Q: The target is the IIB component of an ascorbate-specific phosphotransferase system from Bacillota, possibly just one domain of the protein.

Its sequence is: MMKKGLVVCRTGMGSSMMLCIKLNSVIEKNHFPLELEHDVLSGVGMHRPDVVIIMNDLAEEFEGKDVYVIGIKDIMDTKYMEQELRKFFEKCGEKLIK

The starting design, a 79-residue minibinder, is: GSERRLERQADIVADFFRRYGIPVRKERDTYYFEFDDGLRVRLEIKNGRMIFRDENGYILIGEYDEKTKRFRPVEARKQ

This is the structural model for those sequences.
């Protein structure tokens, strides 16, 4: 079942673009059923994502909110991105193709 | 003009990628990146926008936001 992910990156311009590119690559390579949407400064709250993916320095903004959050510490660490996404899908009760 | 600002912003993005060890080659208004996993990405400045395309058909479009003075993704899609 397709899940919705919200990507939140408000750091430097290079970080934003690299995060989006790397996350998409991980999703494609692993065939994760995840559709990404990107945070826009206004009107973001209507999206109701299944998971929020955010640079670790912003993760505190989602503390106490009732949403699954994945904090990215190193945008080059695609193995970590893959592992965190697999944990998310396992908690959702989804069976993934390996 | 706005084209000159976008070119400077694209150079900044390219420098950021280079600091992460990503080889960057520029030809005219197009930048070519080769990521460590072999993923090839190109960046074009076109019609006031930065357009990233990877070889899997992912397209990421960014625009400069004058209010926040930051460049941000405004559209992403798969062909």
């Amino acid at each position: 079942m397709m899940k919705k992910g919200l990507v939140v990156c408000r750091t430097g311009m290079g970080s934003s673009m690299m995060l989006c590119i790397k996350l998409n690559s991980v999703i494609e390579k692993n065939h994760f059923p995840l559709e990404l949407e990107h945070d826009v400064l206004s009107g973001v709250g209507m999206h109701r994502p299944d998971v929020v993916i955010i640079m670790n320095d912003l993760a505190e903004e989602f503390e106490g909110k009732d949403v699954y959050v994945i904090g990215i510490k190193d945008i080059m660490d695609t193995k970590y991105m893959e592992q965190e996404l697999r944990k998310f899908f396992e908690k959702c009760g989804e069976k993934l193709i390996k | 003009g706005s084209e000159r600002r976008l070119e400077r912003q694209a150079d900044i993005v390219a420098d950021f990628f280079r600091r992460y060890g990503i080889p960057v080659r520029k030809e005219r208004d197009t930048y070519y990146f080769e990521f460590d996993d072999g993923l090839r990405v190109r960046l074009e400045i076109k019609n006031g926008r930065m357009i990233f395309r990877d070889e899997n058909g992912y397209i990421l479009i960014g625009e400069y936001d004058e209010k926040t003075k930051r460049f941000r993704p405004v559209e992403a899609r798969k062909q």

What is the site like?

A: It centers on a target helix with exposed hydrophobic residues, M17, M18 and I21, and the charged K22 and E28 farther along. The target's H38, I75 and M76 flank it. The binder covers this surface with its first helix and several strands. Every structure and binding outcome here is a prediction, with nothing measured.

Q: What happens with D36N and L60F? The binder's loop residue D36 forms a salt bridge with target K22, and its strand residue L60 packs against target M17 and C20.

A: The variant is predicted to bind far worse than the starting design and has no reliable pose. Asparagine removes the charge and phenylalanine may crowd the helix, but the effects cannot be separated.

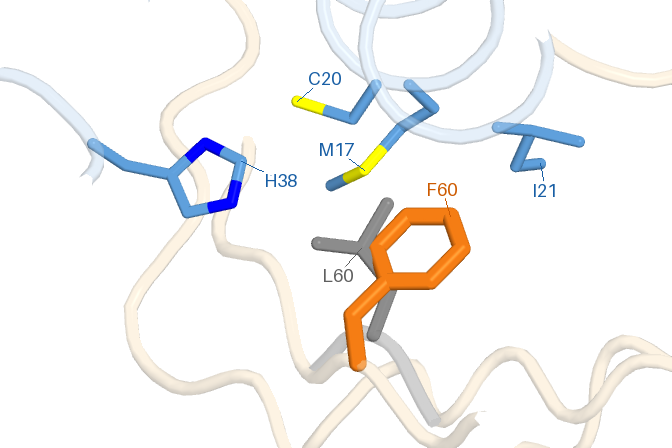
L60F is overlaid on the earlier pose, with the old side chain gray, the new one orange and target M17, C20, I21 and H38 blue. Dashes in these pictures mark polar contacts in a single prediction; the text follows the consensus of the predictions, so the two can differ.

Q: And F35D, in the binder's second strand, where phenylalanine rests on target I21 and K22?

A: It underperforms badly in silico, with no trustworthy placement. Aspartate might pair with K22, but it probably leaves I21 uncovered and puts a charge in a nonpolar setting.

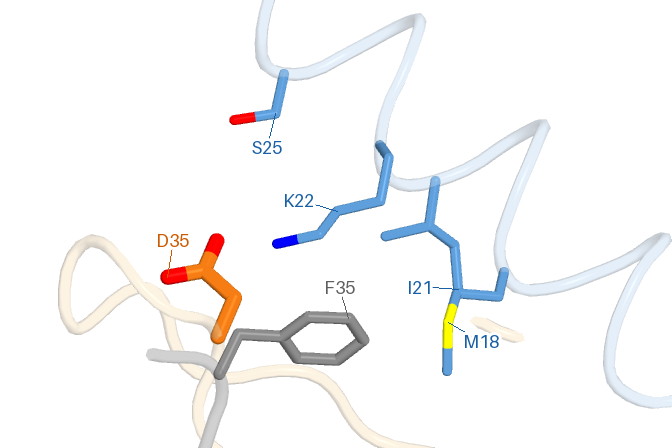
F35D is overlaid on the earlier pose near target M18, I21, K22 and S25.

Q: What about L60D with K78Q? Binder L60 lies against target M17 and C20, while binder K78 forms a salt bridge with target E28.

A: Predicted binding is much worse, and the pose is uncertain. Burying an acid or losing the ion pair could each be responsible.

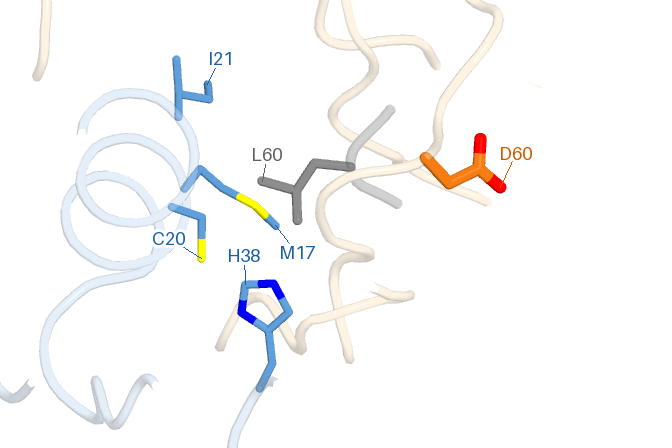
L60D is overlaid on the earlier pose beside target M17, C20, I21 and H38.

Q: How do I22F and F71H fare? The binder's I22, in a loop, touches target M18 and M76, and its F71, in the sixth strand, touches target M17.

A: This variant underperforms in silico and lacks a dependable pose. Extra bulk at 22 or added polarity at 71 may disturb packing on the methionines.

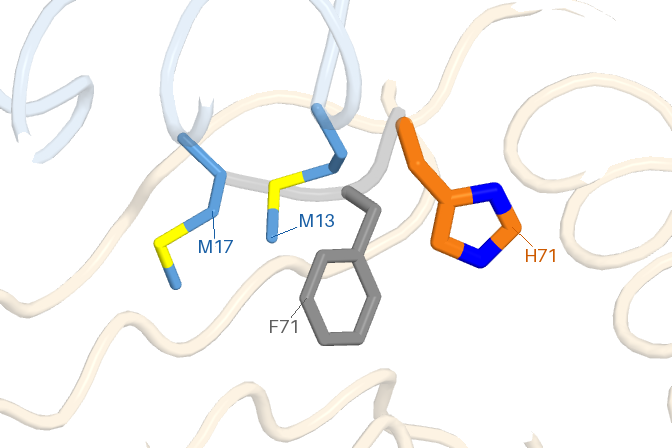
F71H is shown with target M13 and M17.

Q: Take V13L, F52Y and F71L. In the binder, helix residue V13 grazes target M13 and G14, strand residue F52 covers target M17 and I21, and F71 also meets M17.

A: Together they are predicted to bind far worse, with no convincing pose. Though conservative, all reshape the surface near target M17, where the fit may be tight. None can be blamed individually.

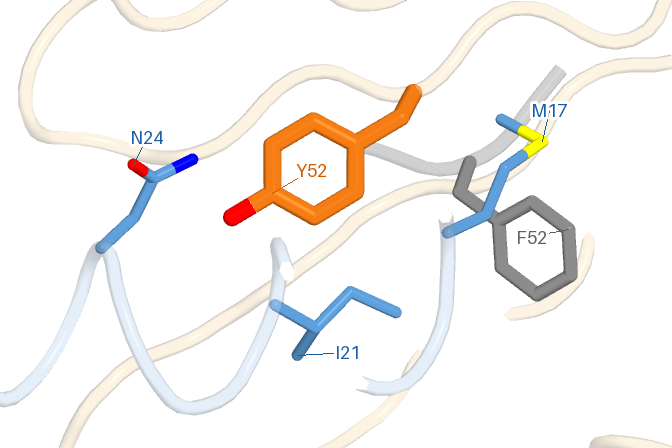
F52Y is shown with target M17, I21 and N24.

Q: What of M50H, F52L and G62Y, all in binder strands? M50 only brushes target M13, F52 packs on target M17 and I21, and G62 hardly reaches M17.

A: The variant outperforms the starting design in silico and becomes the working design. Binder Y62 packs against target M17 and H38 and hydrogen bonds to target S16 and H38. L52 keeps contact with M17, while H50 has no steady partner. Elsewhere, binder V13, P73 and A76 gain contacts, and F16, F17 and L60 lose some. Tyrosine plausibly fills space that glycine left empty, although the gain belongs to the substitutions as a set.

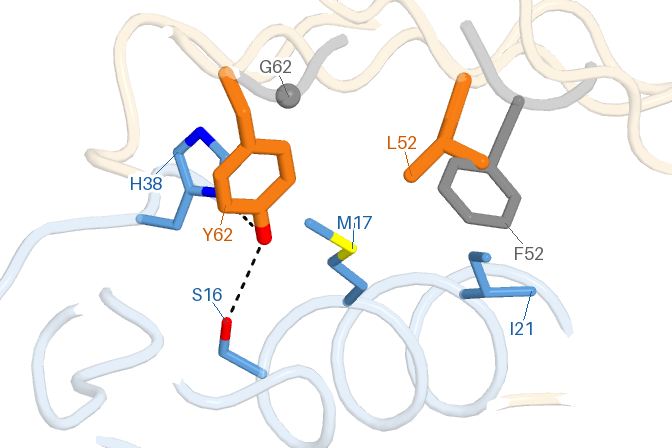
G62Y and F52L are shown with target S16, M17, I21 and H38.

Q: What does Y62E do? That binder tyrosine packs on target M17 and H38 and hydrogen bonds to S16 and H38.

A: It underperforms the working design by a wide margin in silico. Glutamate keeps the packing partners and the bond to target H38, but loses S16. The pose shifts, and binder F16 leaves target G14 and S15. A flexible, charged chain seems a poor substitute for the ring.

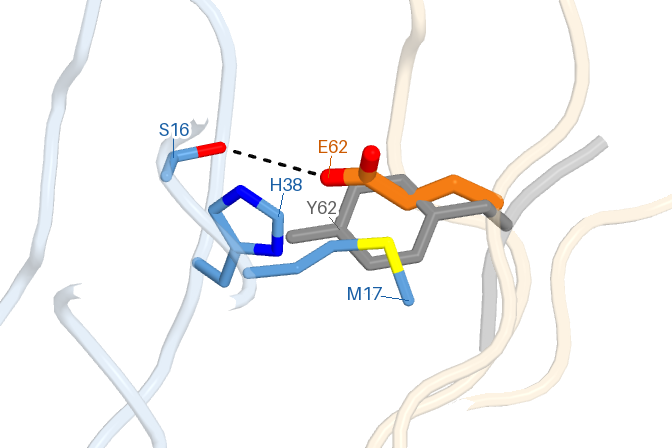
Y62E is shown with target S16, M17 and H38.

Q: And Y20F, on the binder helix, where tyrosine lies against target M18, I75 and M76?

A: Predicted binding is about the same, so the working design keeps Y20. Phenylalanine touches the same residues, suggesting that the hydroxyl adds little in this hydrophobic patch.

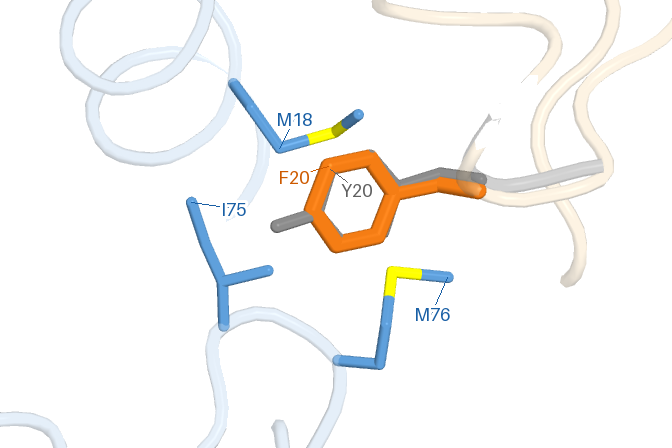
Y20F is shown with target M18, I75 and M76.

Q: How about Y62F with P73I? Binder Y62 bonds to target S16 and H38 beside M17, and binder P73, in the sixth strand, rests on target H38, D39 and V40.

A: The pair is predicted to bind worse. F62 retains only target M17 and has no hydroxyl for hydrogen bonding. I73 touches target M17 and H38, and binder A76 loses target E37 and H38. The missing hydroxyl may matter, but so may the replaced proline.

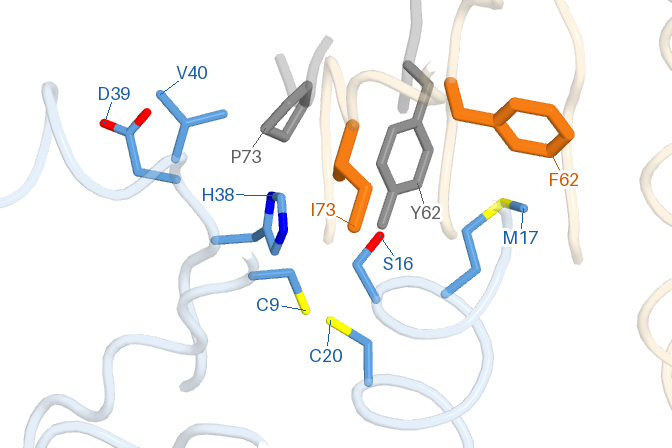
P73I and Y62F are shown with target residues including S16, M17, H38, D39 and V40.

Q: Suppose Y62E comes with R70E. Binder Y62 engages target S16, M17 and H38, and binder R70, in the sixth strand, touches target T11.

A: The variant falls well short in silico, underperforming without a reliable pose. Y62E alone already carries a large penalty, so this says little about R70E.

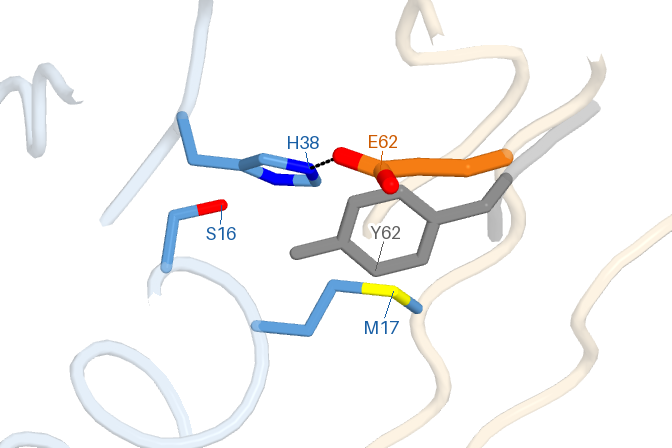
Y62E is shown beside target S16, M17 and H38.

Q: What about D36M, V41Q and R70Y? The binder's D36 pairs with target K22, its strand residue V41 packs on target I21, and its R70 meets target T11.

A: They are predicted to bind much worse, and no placement is convincing. Losing the acid and putting an amide against I21 are both plausible causes, while the part played by R70Y is unknown.

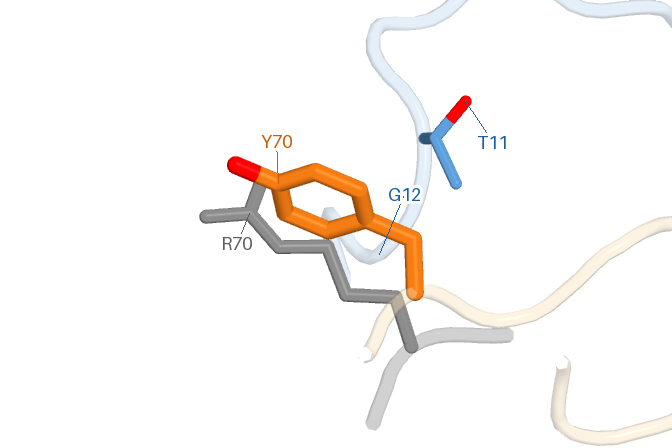
R70Y is overlaid on the earlier pose near target T11 and G12.

Q: And Y62I, replacing the binder ring that contacts target S16, M17 and H38?

A: It underperforms in silico. Isoleucine touches only target M17, and neighboring contacts rearrange, with binder F17 losing target M17 and I21. Hydrophobic packing alone apparently cannot replace tyrosine's reach and hydrogen bonds.

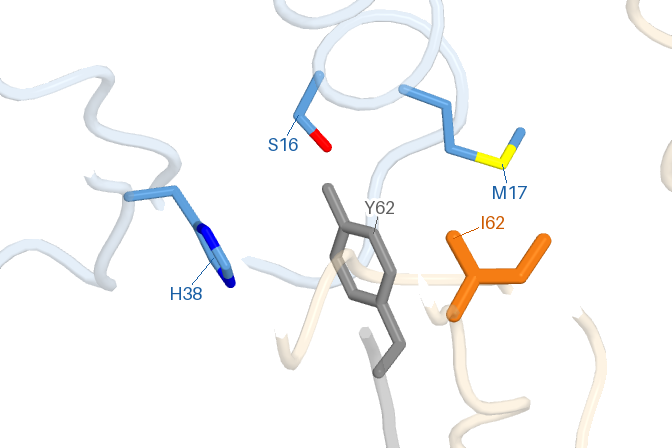
Y62I is shown with target S16, M17 and H38.

Q: What does Y62K do at that same position, against target S16, M17 and H38?

A: Predicted binding is far worse, with the pose left in doubt. Lysine has length and can donate hydrogen bonds, but it lacks a flat face, and its charge is probably costly beside M17.

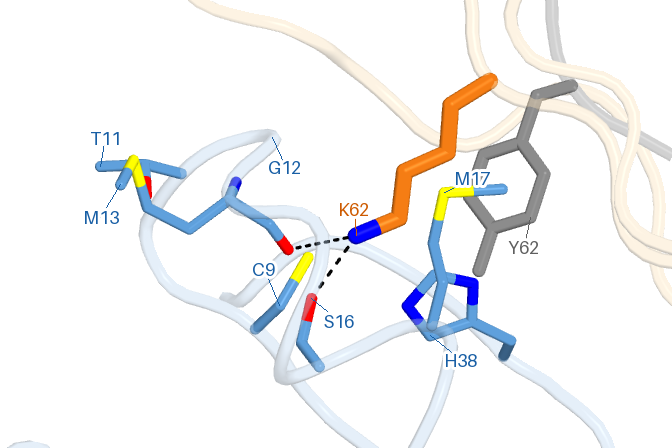
Y62K is shown with target residues including M13, S16, M17 and H38.

Q: How does F17I fare? This binder helix residue packs on target M17, M18 and I21.

A: The variant underperforms severely in silico and has no dependable pose. Isoleucine is hydrophobic too, but shorter and branched near the backbone, so it probably cannot span the patch as the ring does.

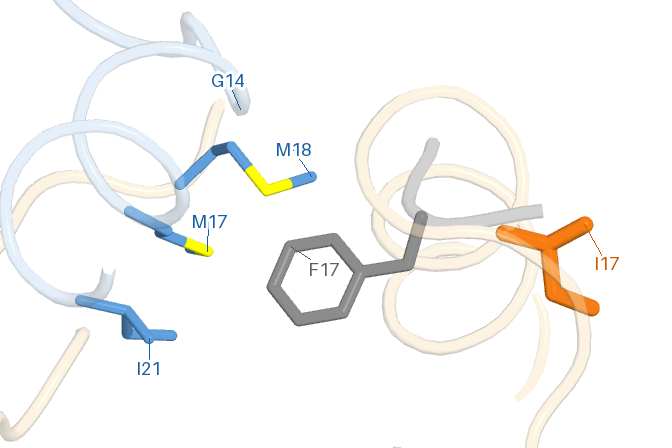
F17I is overlaid on the earlier pose with target G14, M17, M18 and I21.

Q: And Y62R, exchanging the binder's tyrosine at target S16, M17 and H38 for arginine?

A: It is predicted to bind far worse, without a trustworthy pose. Arginine offers a planar group, yet like glutamate and lysine it brings charge and flexibility, which this spot appears to tolerate poorly.

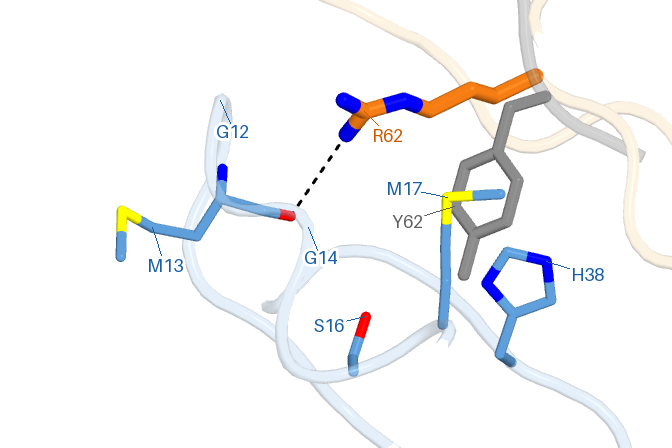
Y62R is shown with target residues including M13, S16, M17 and H38.

Q: What about L39W, in the binder's third strand, where leucine only skims target I21 and S25?

A: In silico it underperforms heavily, and its placement is uncertain. Light contact need not mean spare room, and tryptophan may collide with the target helix or disrupt the binder's own packing.

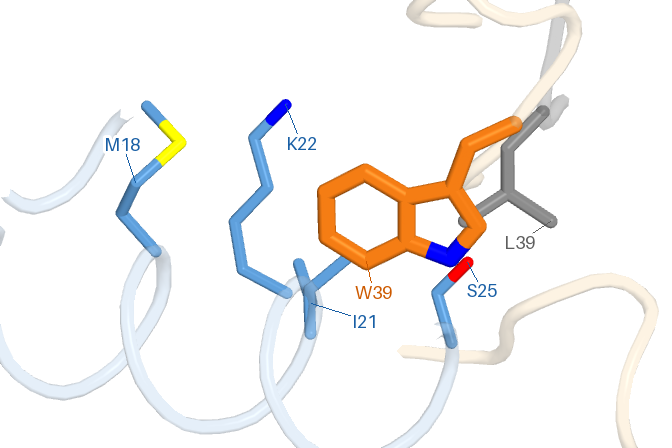
L39W is overlaid on the earlier pose near target M18, I21, K22 and S25.

Q: What happens with D36L, at the binder's salt bridge to target K22?

A: This variant is predicted to bind much worse and has no reliable pose. Leucine cannot pair with lysine, and it may also suit the loop less well than aspartate. The result fits the earlier variants containing D36N and D36M.

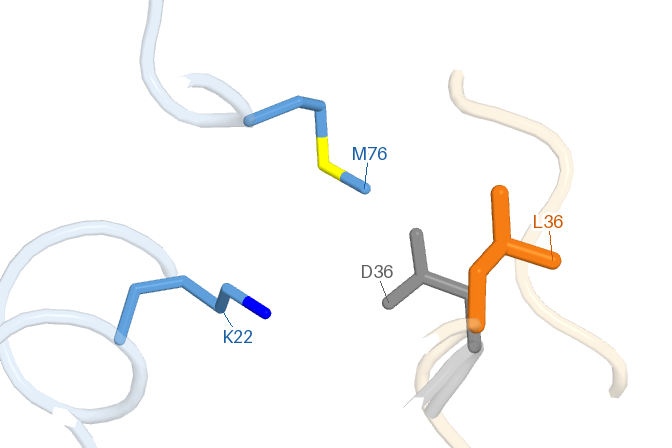
D36L is shown with target K22 and M76.

Q: And A76M, in the binder's sixth strand, where alanine touches target E37 and H38?

A: It outperforms the working design in silico and takes its place. The binder's new methionine keeps those contacts and reaches target C20 and L36. Binder Y58 also gives up C20 and gains packing and a hydrogen bond with target E28. The longer, flexible side chain probably fills a hydrophobic gap between the target's helix and strand.

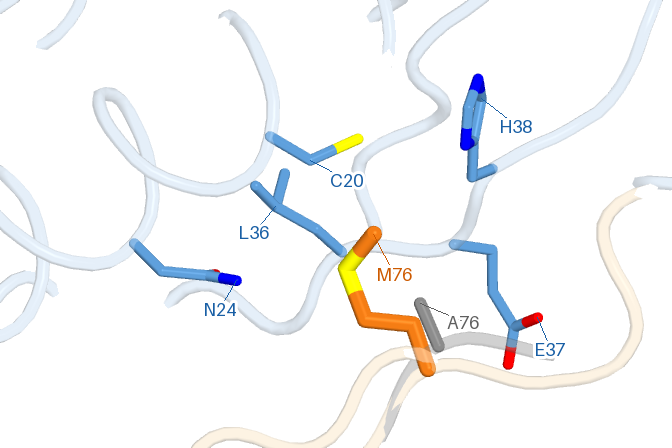
A76M is shown with target C20, N24, L36, E37 and H38.

Q: What do Q9A and K69R do? The binder's helix residue Q9 has no steady target contact, and its strand residue K69 just grazes target M13.

A: The pair is predicted to bind better and is carried forward. A9 lightly touches target M13, and R69 has no steady contact. Binder V13 gains target M13 and G14, and binder F17 gains G14. Meanwhile, binder R70 leaves target T11, F71 leaves M17, and the D36 salt bridge to K22 disappears. Alanine may let the helix settle closer, but the contacts do not clearly explain the gain, and neither substitution is isolated.

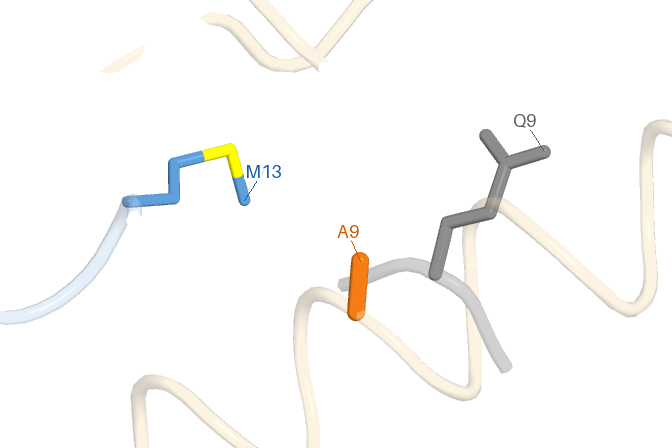
Q9A is shown with target M13.

Q: Which design is best overall?

A: The one carrying Q9A, M50H, F52L, G62Y, K69R and A76M. It has a confidently modelled interface and is predicted to bind far better than the starting design.

Its sequence is: GSERRLERAADIVADFFRRYGIPVRKERDTYYFEFDDGLRVRLEIKNGRHILRDENGYILIYEYDEKTRRFRPVEMRKQ

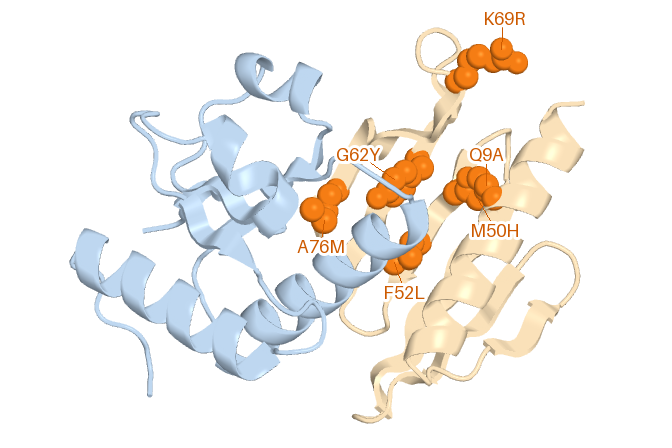
The final complex is shown with the target pale blue, the binder pale orange and the side chains that differ from the start as orange spheres.

Q: What does this target want from a binder?

A: The predictions favor well-fitted hydrophobic cover for target M17, M18 and I21. Binder F17 and F35 supply aromatic rings, supported by V13, F16, V41, L52 and L60. At binder position 20, tyrosine and phenylalanine serve about equally against target M18, I75 and M76.

Beside the helix, they favor tyrosine at binder position 62, packing on target M17 while hydrogen bonding to S16 and H38, and methionine at binder position 76, reaching target C20 and L36.

Around the rim, the final model pairs binder D37, R72 and K78 with target K29, D39 and E28, respectively, though no variant isolates those pairs. Binder D36 also seems worth keeping, but its salt bridge is absent from the final model, so its value may lie partly in shaping the loop.

The predictions argue against charge at binder positions 35 and 62, isoleucine in place of the rings at 17 and 62, leucine at 36, and the bulk of tryptophan at 39.